# Side-chain swaps in a minibinder against a Methanocella Yae1 domain protein

The target is the essential protein Yae1 N-terminal domain-containing protein from Methanocella.

Target sequence: MAEGDGQYLRKYVEGFKDALAGAALELQKNEHKDWGVQGYGAFYENKSTGISIRQGEERGYDEGMKDAYATIGQDLRDHEFKEYSVEDYGALYRNVSREIGDCLNCENIGSEKGCKAGMTIWCPRLLETLKDRP

Starting minibinder: MSIKEKLKKIFKKYPDNSHDDAFKLFKKGKSKSEAKKVLNDLKDVVKEVKAKDNKDRKFEAFQLILFMKFFILIFFR

All structures and outcomes here come from computation, and no affinity has been measured.

## Asp20Leu, Phe62Gln, Phe70Tyr

With Asp20Leu, Phe62Gln and Phe70Tyr, the variant is expected to be a weaker binder than the starting design. Binder Phe70 sits among the target's nonpolar Val13, Phe16 and Ile100. Tyrosine hydrogen-bonds to target Asp75 but leaves Val13 and Ile100, perhaps because its hydroxyl draws the ring toward polar surroundings. Gln62 gains a hydrogen bond to target Tyr84 while losing Leu92, and Leu20 gives up target Ile121. Any of these could contribute.

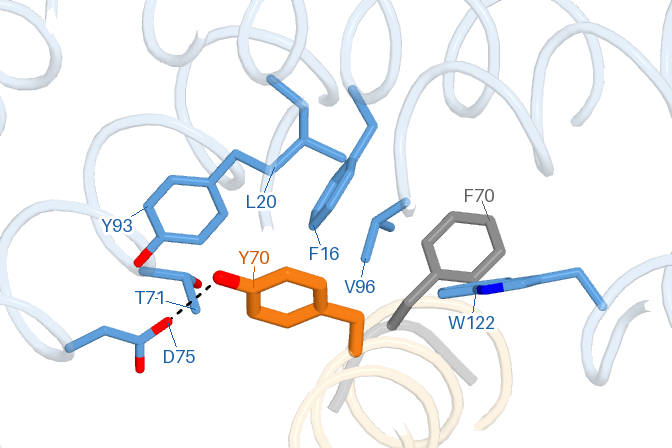
Phe70Tyr near target Phe16, Asp75 and Val96, with the old side chain gray, the new one orange and target residues blue. Throughout, dashed lines are the polar contacts of just the one model drawn; some don't hold up in repeat predictions, and the text doesn't count them.

## Leu66Arg, Phe70Leu, Leu73Phe

Combining Leu66Arg, Phe70Leu and Leu73Phe is predicted to weaken binding. The variant cannot be placed reliably on the target. In the starting design, Leu66 rests against target Tyr93 and Val96, while Phe70 and Leu73 share target Phe16. Adding a charge and redistributing bulk along this face of binder helix 4 may spoil a close hydrophobic fit.

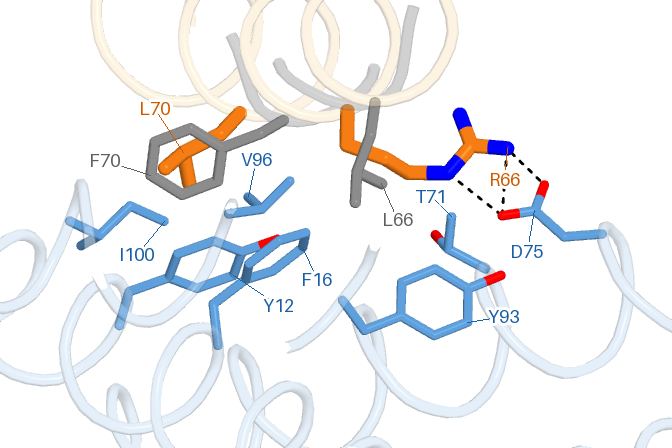
Leu66Arg and Phe70Leu beside target Phe16, Tyr93, Val96 and Ile100.

## Leu66Arg, Phe70Tyr, Phe75Arg

Leu66Arg, Phe70Tyr and Phe75Arg together are expected to reduce affinity. Arg66 forms a salt bridge with target Asp75 but leaves Tyr93 and Val96. Tyr70 again hydrogen-bonds to Asp75 and loses target Val13 and Ile100, while Arg75 keeps the old contact with target Thr129. The new polar bonds may not repay the disturbed nonpolar packing.

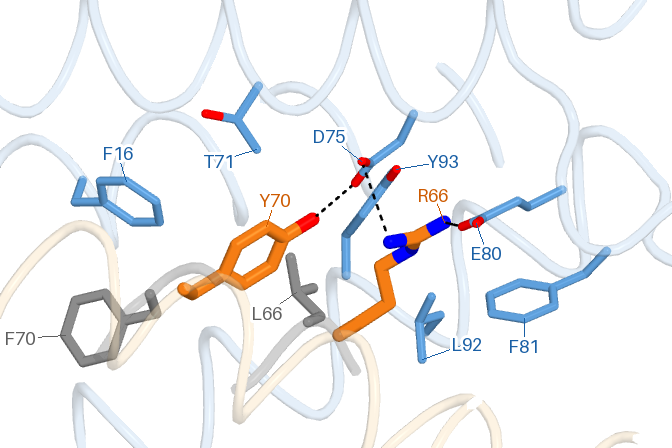
Phe70Tyr and Leu66Arg near target Phe16, Asp75, Leu92 and Tyr93.

## Val46Asn, Phe67Tyr, Phe70Trp

The variant carrying Val46Asn, Phe67Tyr and Phe70Trp is expected to be a weaker binder. Its position on the target is uncertain. Val46, in helix 3, originally touches target Phe81, and Phe67 lies against target Val96, Glu99 and Trp122. Asparagine makes the first site polar, and the larger side chains at 67 and 70 may crowd their neighbors.

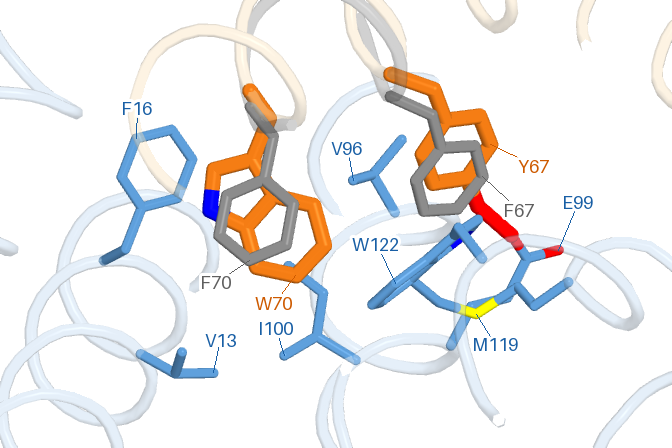
Phe70Trp and Phe67Tyr among target Val13, Phe16, Val96 and Trp122.

## Phe70His

On its own, Phe70His is predicted to weaken binding sharply. No dependable complex emerges. Histidine keeps a flat ring, but it is smaller and its nitrogens need hydrogen-bond partners that the side chains of target Val13, Phe16 and Ile100 cannot supply. This isolated swap suggests that the pocket needs a well-fitted nonpolar group.

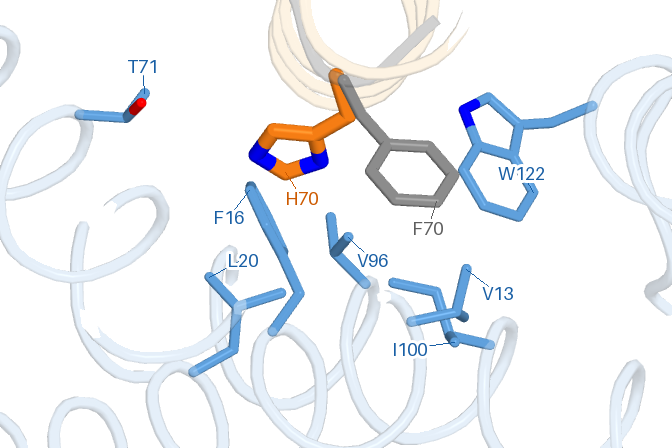
Phe70His with target Val13, Phe16, Ile100 and Trp122.

## Phe59Tyr, Phe67Ser, Ile74Thr

Introducing Phe59Tyr, Phe67Ser and Ile74Thr is expected to reduce affinity. The model settles on no clear binding mode. Each swap puts a hydroxyl on a nonpolar contact residue: Phe59 lies by target Tyr84, Ala91, Leu92 and Asn95, Phe67 by target Val96 and Trp122, and Ile74 by target Leu9 and Tyr12. Serine and threonine also offer less surface to bury, a plausible cost.

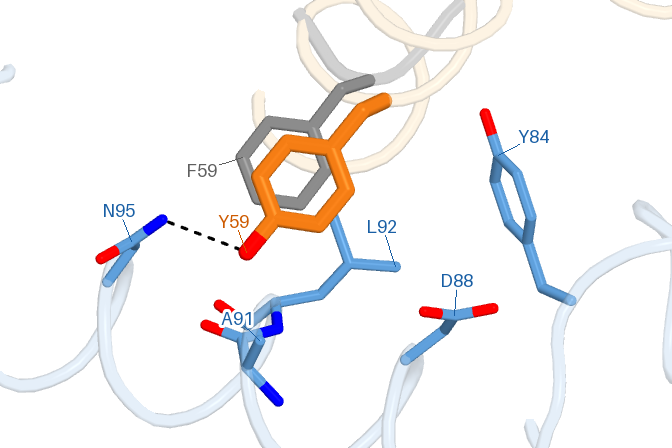
Phe59Tyr beside target Tyr84, Ala91, Leu92 and Asn95.

## Phe62Ala

The single swap Phe62Ala is predicted to strengthen binding. Alanine touches the same target residues as the ring did, Phe81, Tyr84 and Leu92, so the contacts alone do not explain the gain. Possibly phenylalanine is too bulky here, and a methyl group lets helix 4 sit more comfortably. This variant becomes the current lead.

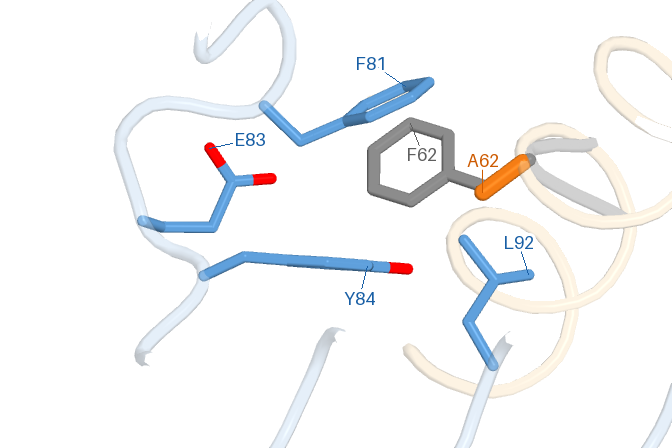
Phe62Ala next to target Phe81, Tyr84 and Leu92.

## Gln63Ile, Leu73Tyr, Phe75Leu

Adding Gln63Ile, Leu73Tyr and Phe75Leu gives what is expected to be a much weaker binder than the current lead. Its placement is unreliable. In the lead, Gln63 hydrogen-bonds to target Asn95, which an isoleucine side chain cannot do. Tyr73 brings a larger, more polar group to the site facing target Phe16, and Leu75 replaces a ring lying along target Arg125, Leu126 and Thr129. Their separate effects are unresolved.

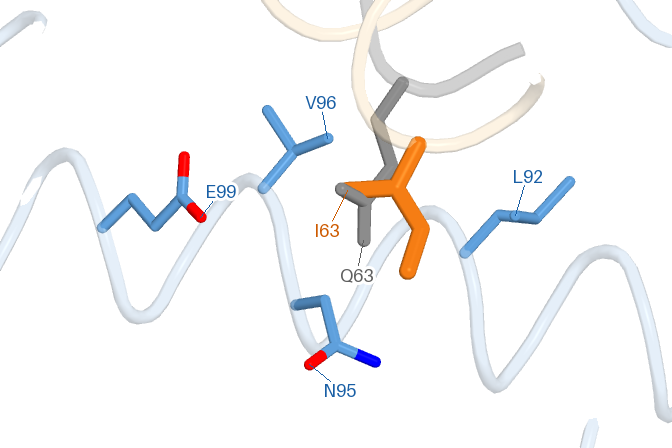
Gln63Ile near target Leu92, Asn95, Val96 and Glu99.

## Lys69Pro

Lys69Pro is expected to reduce affinity greatly. The prediction yields no trustworthy arrangement of the chains. Proline removes the salt bridge from Lys69 to target Asp75, and it lacks the backbone NH needed in the middle of a helix. Lost charge pairing and distortion of helix 4 are both plausible causes.

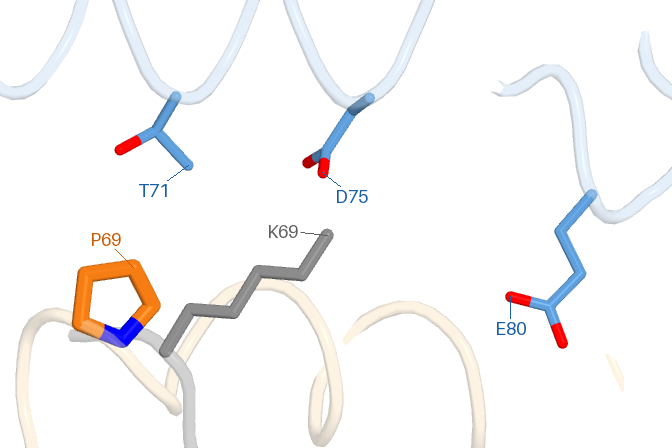
Lys69Pro with target Thr71, Asp75 and Glu80.

## His19Trp, Phe26Asp, Phe71Ser

Together, His19Trp, Phe26Asp and Phe71Ser are predicted to weaken binding substantially. The docking is again uncertain. In the current lead, His19 only grazes the target and Phe26 has no consistent partner there, whereas Phe71 leans against target Trp122. Losing that aromatic contact may matter, although the other swaps could disturb the binder's own fold.

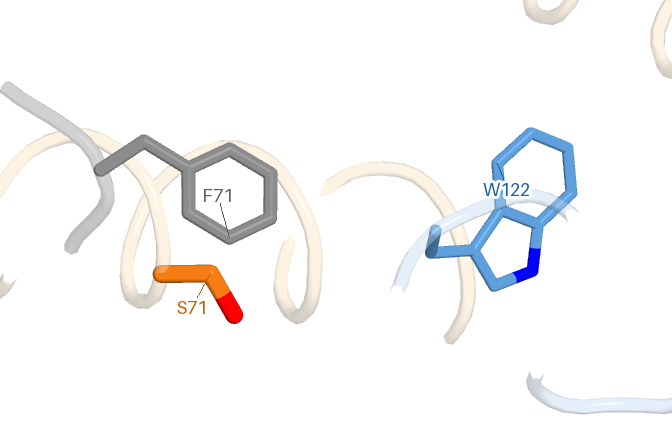
Phe71Ser beside target Trp122.

## His19Lys, Lys58Tyr, Gln63Lys

The combination of His19Lys, Lys58Tyr and Gln63Lys is expected to enhance affinity. Both new lysines form salt bridges with target Glu99. Lys63 also preserves the hydrogen bond to target Asn95, with its long stem against Leu92 and Val96. Tyr58 trades a salt bridge with target Glu83 for contact with the rings of Phe81 and Tyr84. Charge pairing and aromatic packing may both help, and all three swaps enter the current lead.

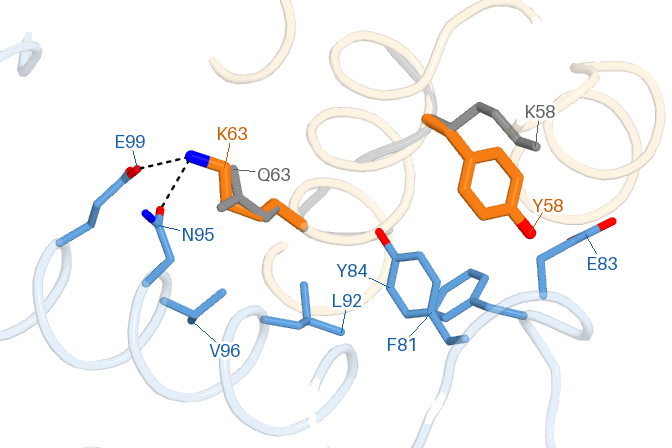
Gln63Lys and Lys58Tyr near target Phe81, Tyr84, Asn95 and Glu99.

## Asp20Glu, Lys69Arg, Phe70Tyr

With Asp20Glu, Lys69Arg and Phe70Tyr, the design is expected to be a far weaker binder. The swaps look conservative, but the longer Glu20 loses hydrogen bonds to target Thr120 and the backbone of Ile121 and Trp122. Arg69 keeps the salt bridge to target Asp75 and drops the one to Glu80. Tyr70 once more leaves target Val13 and Ile100, along with Leu126. Similar chemistry apparently does not ensure the same fit.

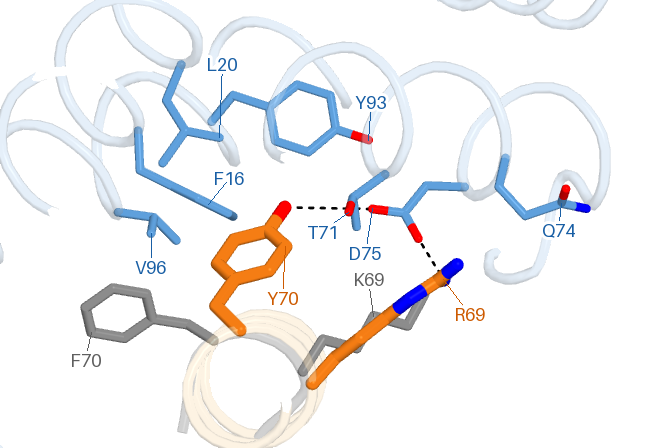
Phe70Tyr and Lys69Arg among target Phe16, Thr71, Asp75 and Val96.

## Lys52Tyr, Asn54Asp, Phe75Glu

Making Lys52Tyr, Asn54Asp and Phe75Glu is predicted to strengthen binding. Glu75 replaces the ring's nonpolar contacts with a salt bridge to target Arg125, which binder Phe26 and Lys28 now also engage. In a binder loop, Tyr52 reaches target Glu83, while Asp54 makes no lasting contact. Lys19 loses its bridge to target Glu99, so that pairing seems dispensable. Closer engagement of Arg125 may account for the gain, though no swap is isolated. All three join the current lead.

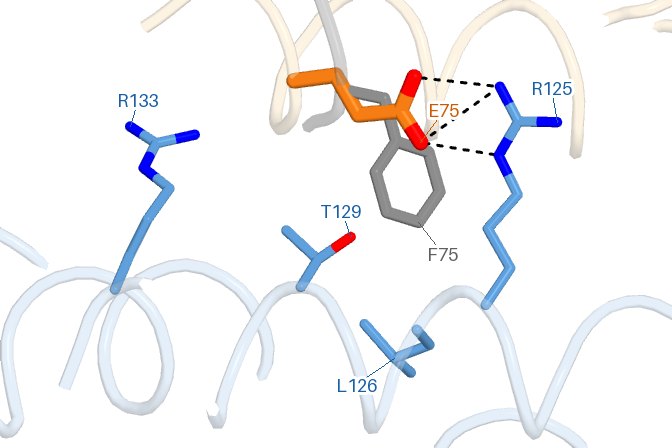
Phe75Glu with target Arg125, Leu126, Thr129 and Arg133.

## Phe26Tyr

Phe26Tyr alone is expected to reduce affinity. This loop residue still lies against target Arg125, but its backbone hydrogen bond to that arginine disappears. The added hydroxyl finds no target partner and may nudge the loop out of position.

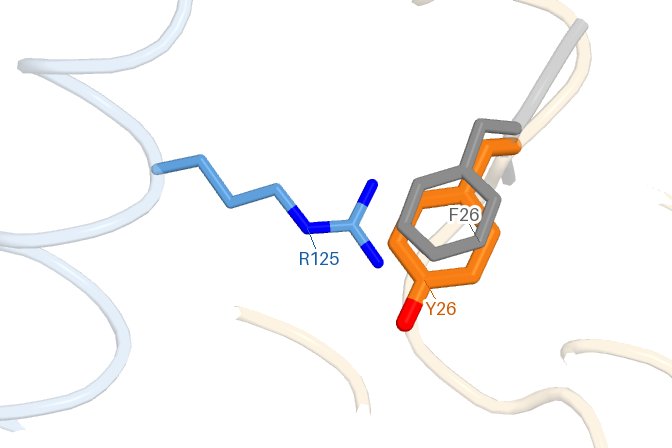
Phe26Tyr beside target Arg125.

## Lys28Tyr, Tyr58Phe, Arg77Met

A variant with Lys28Tyr, Tyr58Phe and Arg77Met is expected to be a weaker binder. Tyr28 loses contact with target Arg125 and the salt bridge to Glu128. Phe58 lacks the hydrogen bond to the backbone of target Lys82. At the binder's C-terminus, Met77 nestles against target Tyr8, Leu9 and Tyr12, but forfeits arginine's hydrogen bonds to those tyrosines and its salt bridges to target Glu63 and Asp67. These outer sites appear to reward polar partners.

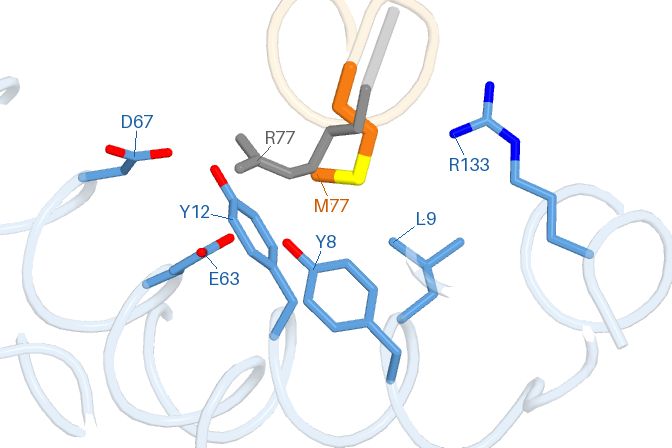
Arg77Met near target Tyr8, Tyr12, Glu63 and Asp67.

## Phe67His, Lys69Leu, Ile74Met

Phe67His, Lys69Leu and Ile74Met are together predicted to weaken binding by a wide margin. The binder adopts a different pose. His67 moves from target Val96 and Trp122 to Tyr12 and Phe16, and Met74 moves from target Leu9 and Tyr12 to Phe81, Leu92 and Tyr93. Leu69, unable to pair with target Asp75 and Glu80, ends up by Leu126. The original residues may help fix the orientation of helix 4.

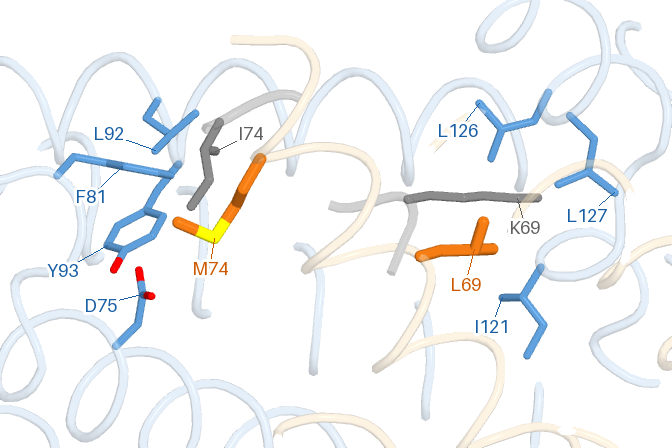
Ile74Met and Lys69Leu with target Phe81, Leu92, Tyr93 and Leu126, the old binder laid onto the new pose.

## Phe23Val

Swapping Phe23Val is expected to reduce affinity. In helix 2, phenylalanine spans target Ile121, Trp122 and Arg125, whereas valine reaches only Ile121. Binder Lys28 also slips away from Arg125. Covering this patch seems to require the longer, flat side chain.

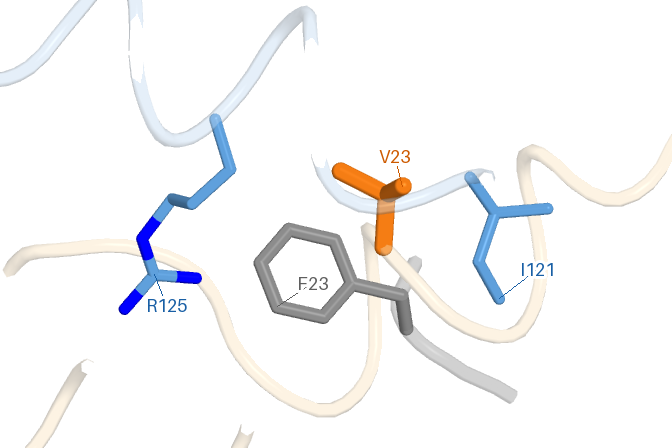
Phe23Val near target Ile121 and Arg125, the old binder laid onto the new pose.

## The overall best design

The best design carries His19Lys, Lys52Tyr, Asn54Asp, Lys58Tyr, Phe62Ala, Gln63Lys and Phe75Glu. It is expected to be a much stronger binder than the start, and its interface is modelled with confidence.

Final sequence: MSIKEKLKKIFKKYPDNSKDDAFKLFKKGKSKSEAKKVLNDLKDVVKEVKAYDDKDRYFEAAKLILFMKFFILIEFR

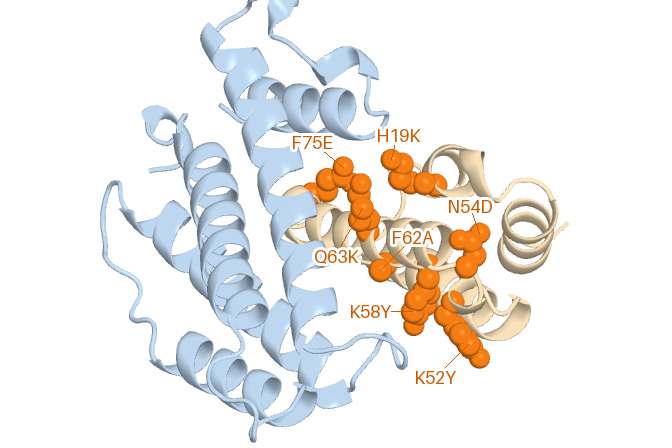
The whole final complex, with the target pale blue, the binder pale orange and side chains that differ from the start as orange spheres.

## What this target wants

The predictions favor a nonpolar face on binder helix 4. Phe70 fills the pocket at target Val13, Phe16 and Ile100, and every variant replacing it is predicted to bind more weakly. Phe59, Leu66, Phe67, Phe71, Leu73 and Ile74 extend that face, though these are changed only in combinations. Single swaps support small alanine at 62, phenylalanine at 23 against target Trp122 and Arg125, and phenylalanine over tyrosine at 26.

Around this core, the models favor complementary polar groups, mostly on evidence from combined swaps. Binder Lys63 pairs with target Glu99, Lys69 with Asp75 and Glu80, Glu75 with Arg125, Lys28 with Glu128, and Arg77 with Glu63 and Asp67. Binder Tyr58 offers both a ring for target Phe81 and Tyr84 and a hydroxyl for the nearby backbone.

The predictions disfavor polar groups in the hydrophobic center, proline within helix 4, shrinking binder Phe23, and trading the outer salt bridges for uncharged side chains.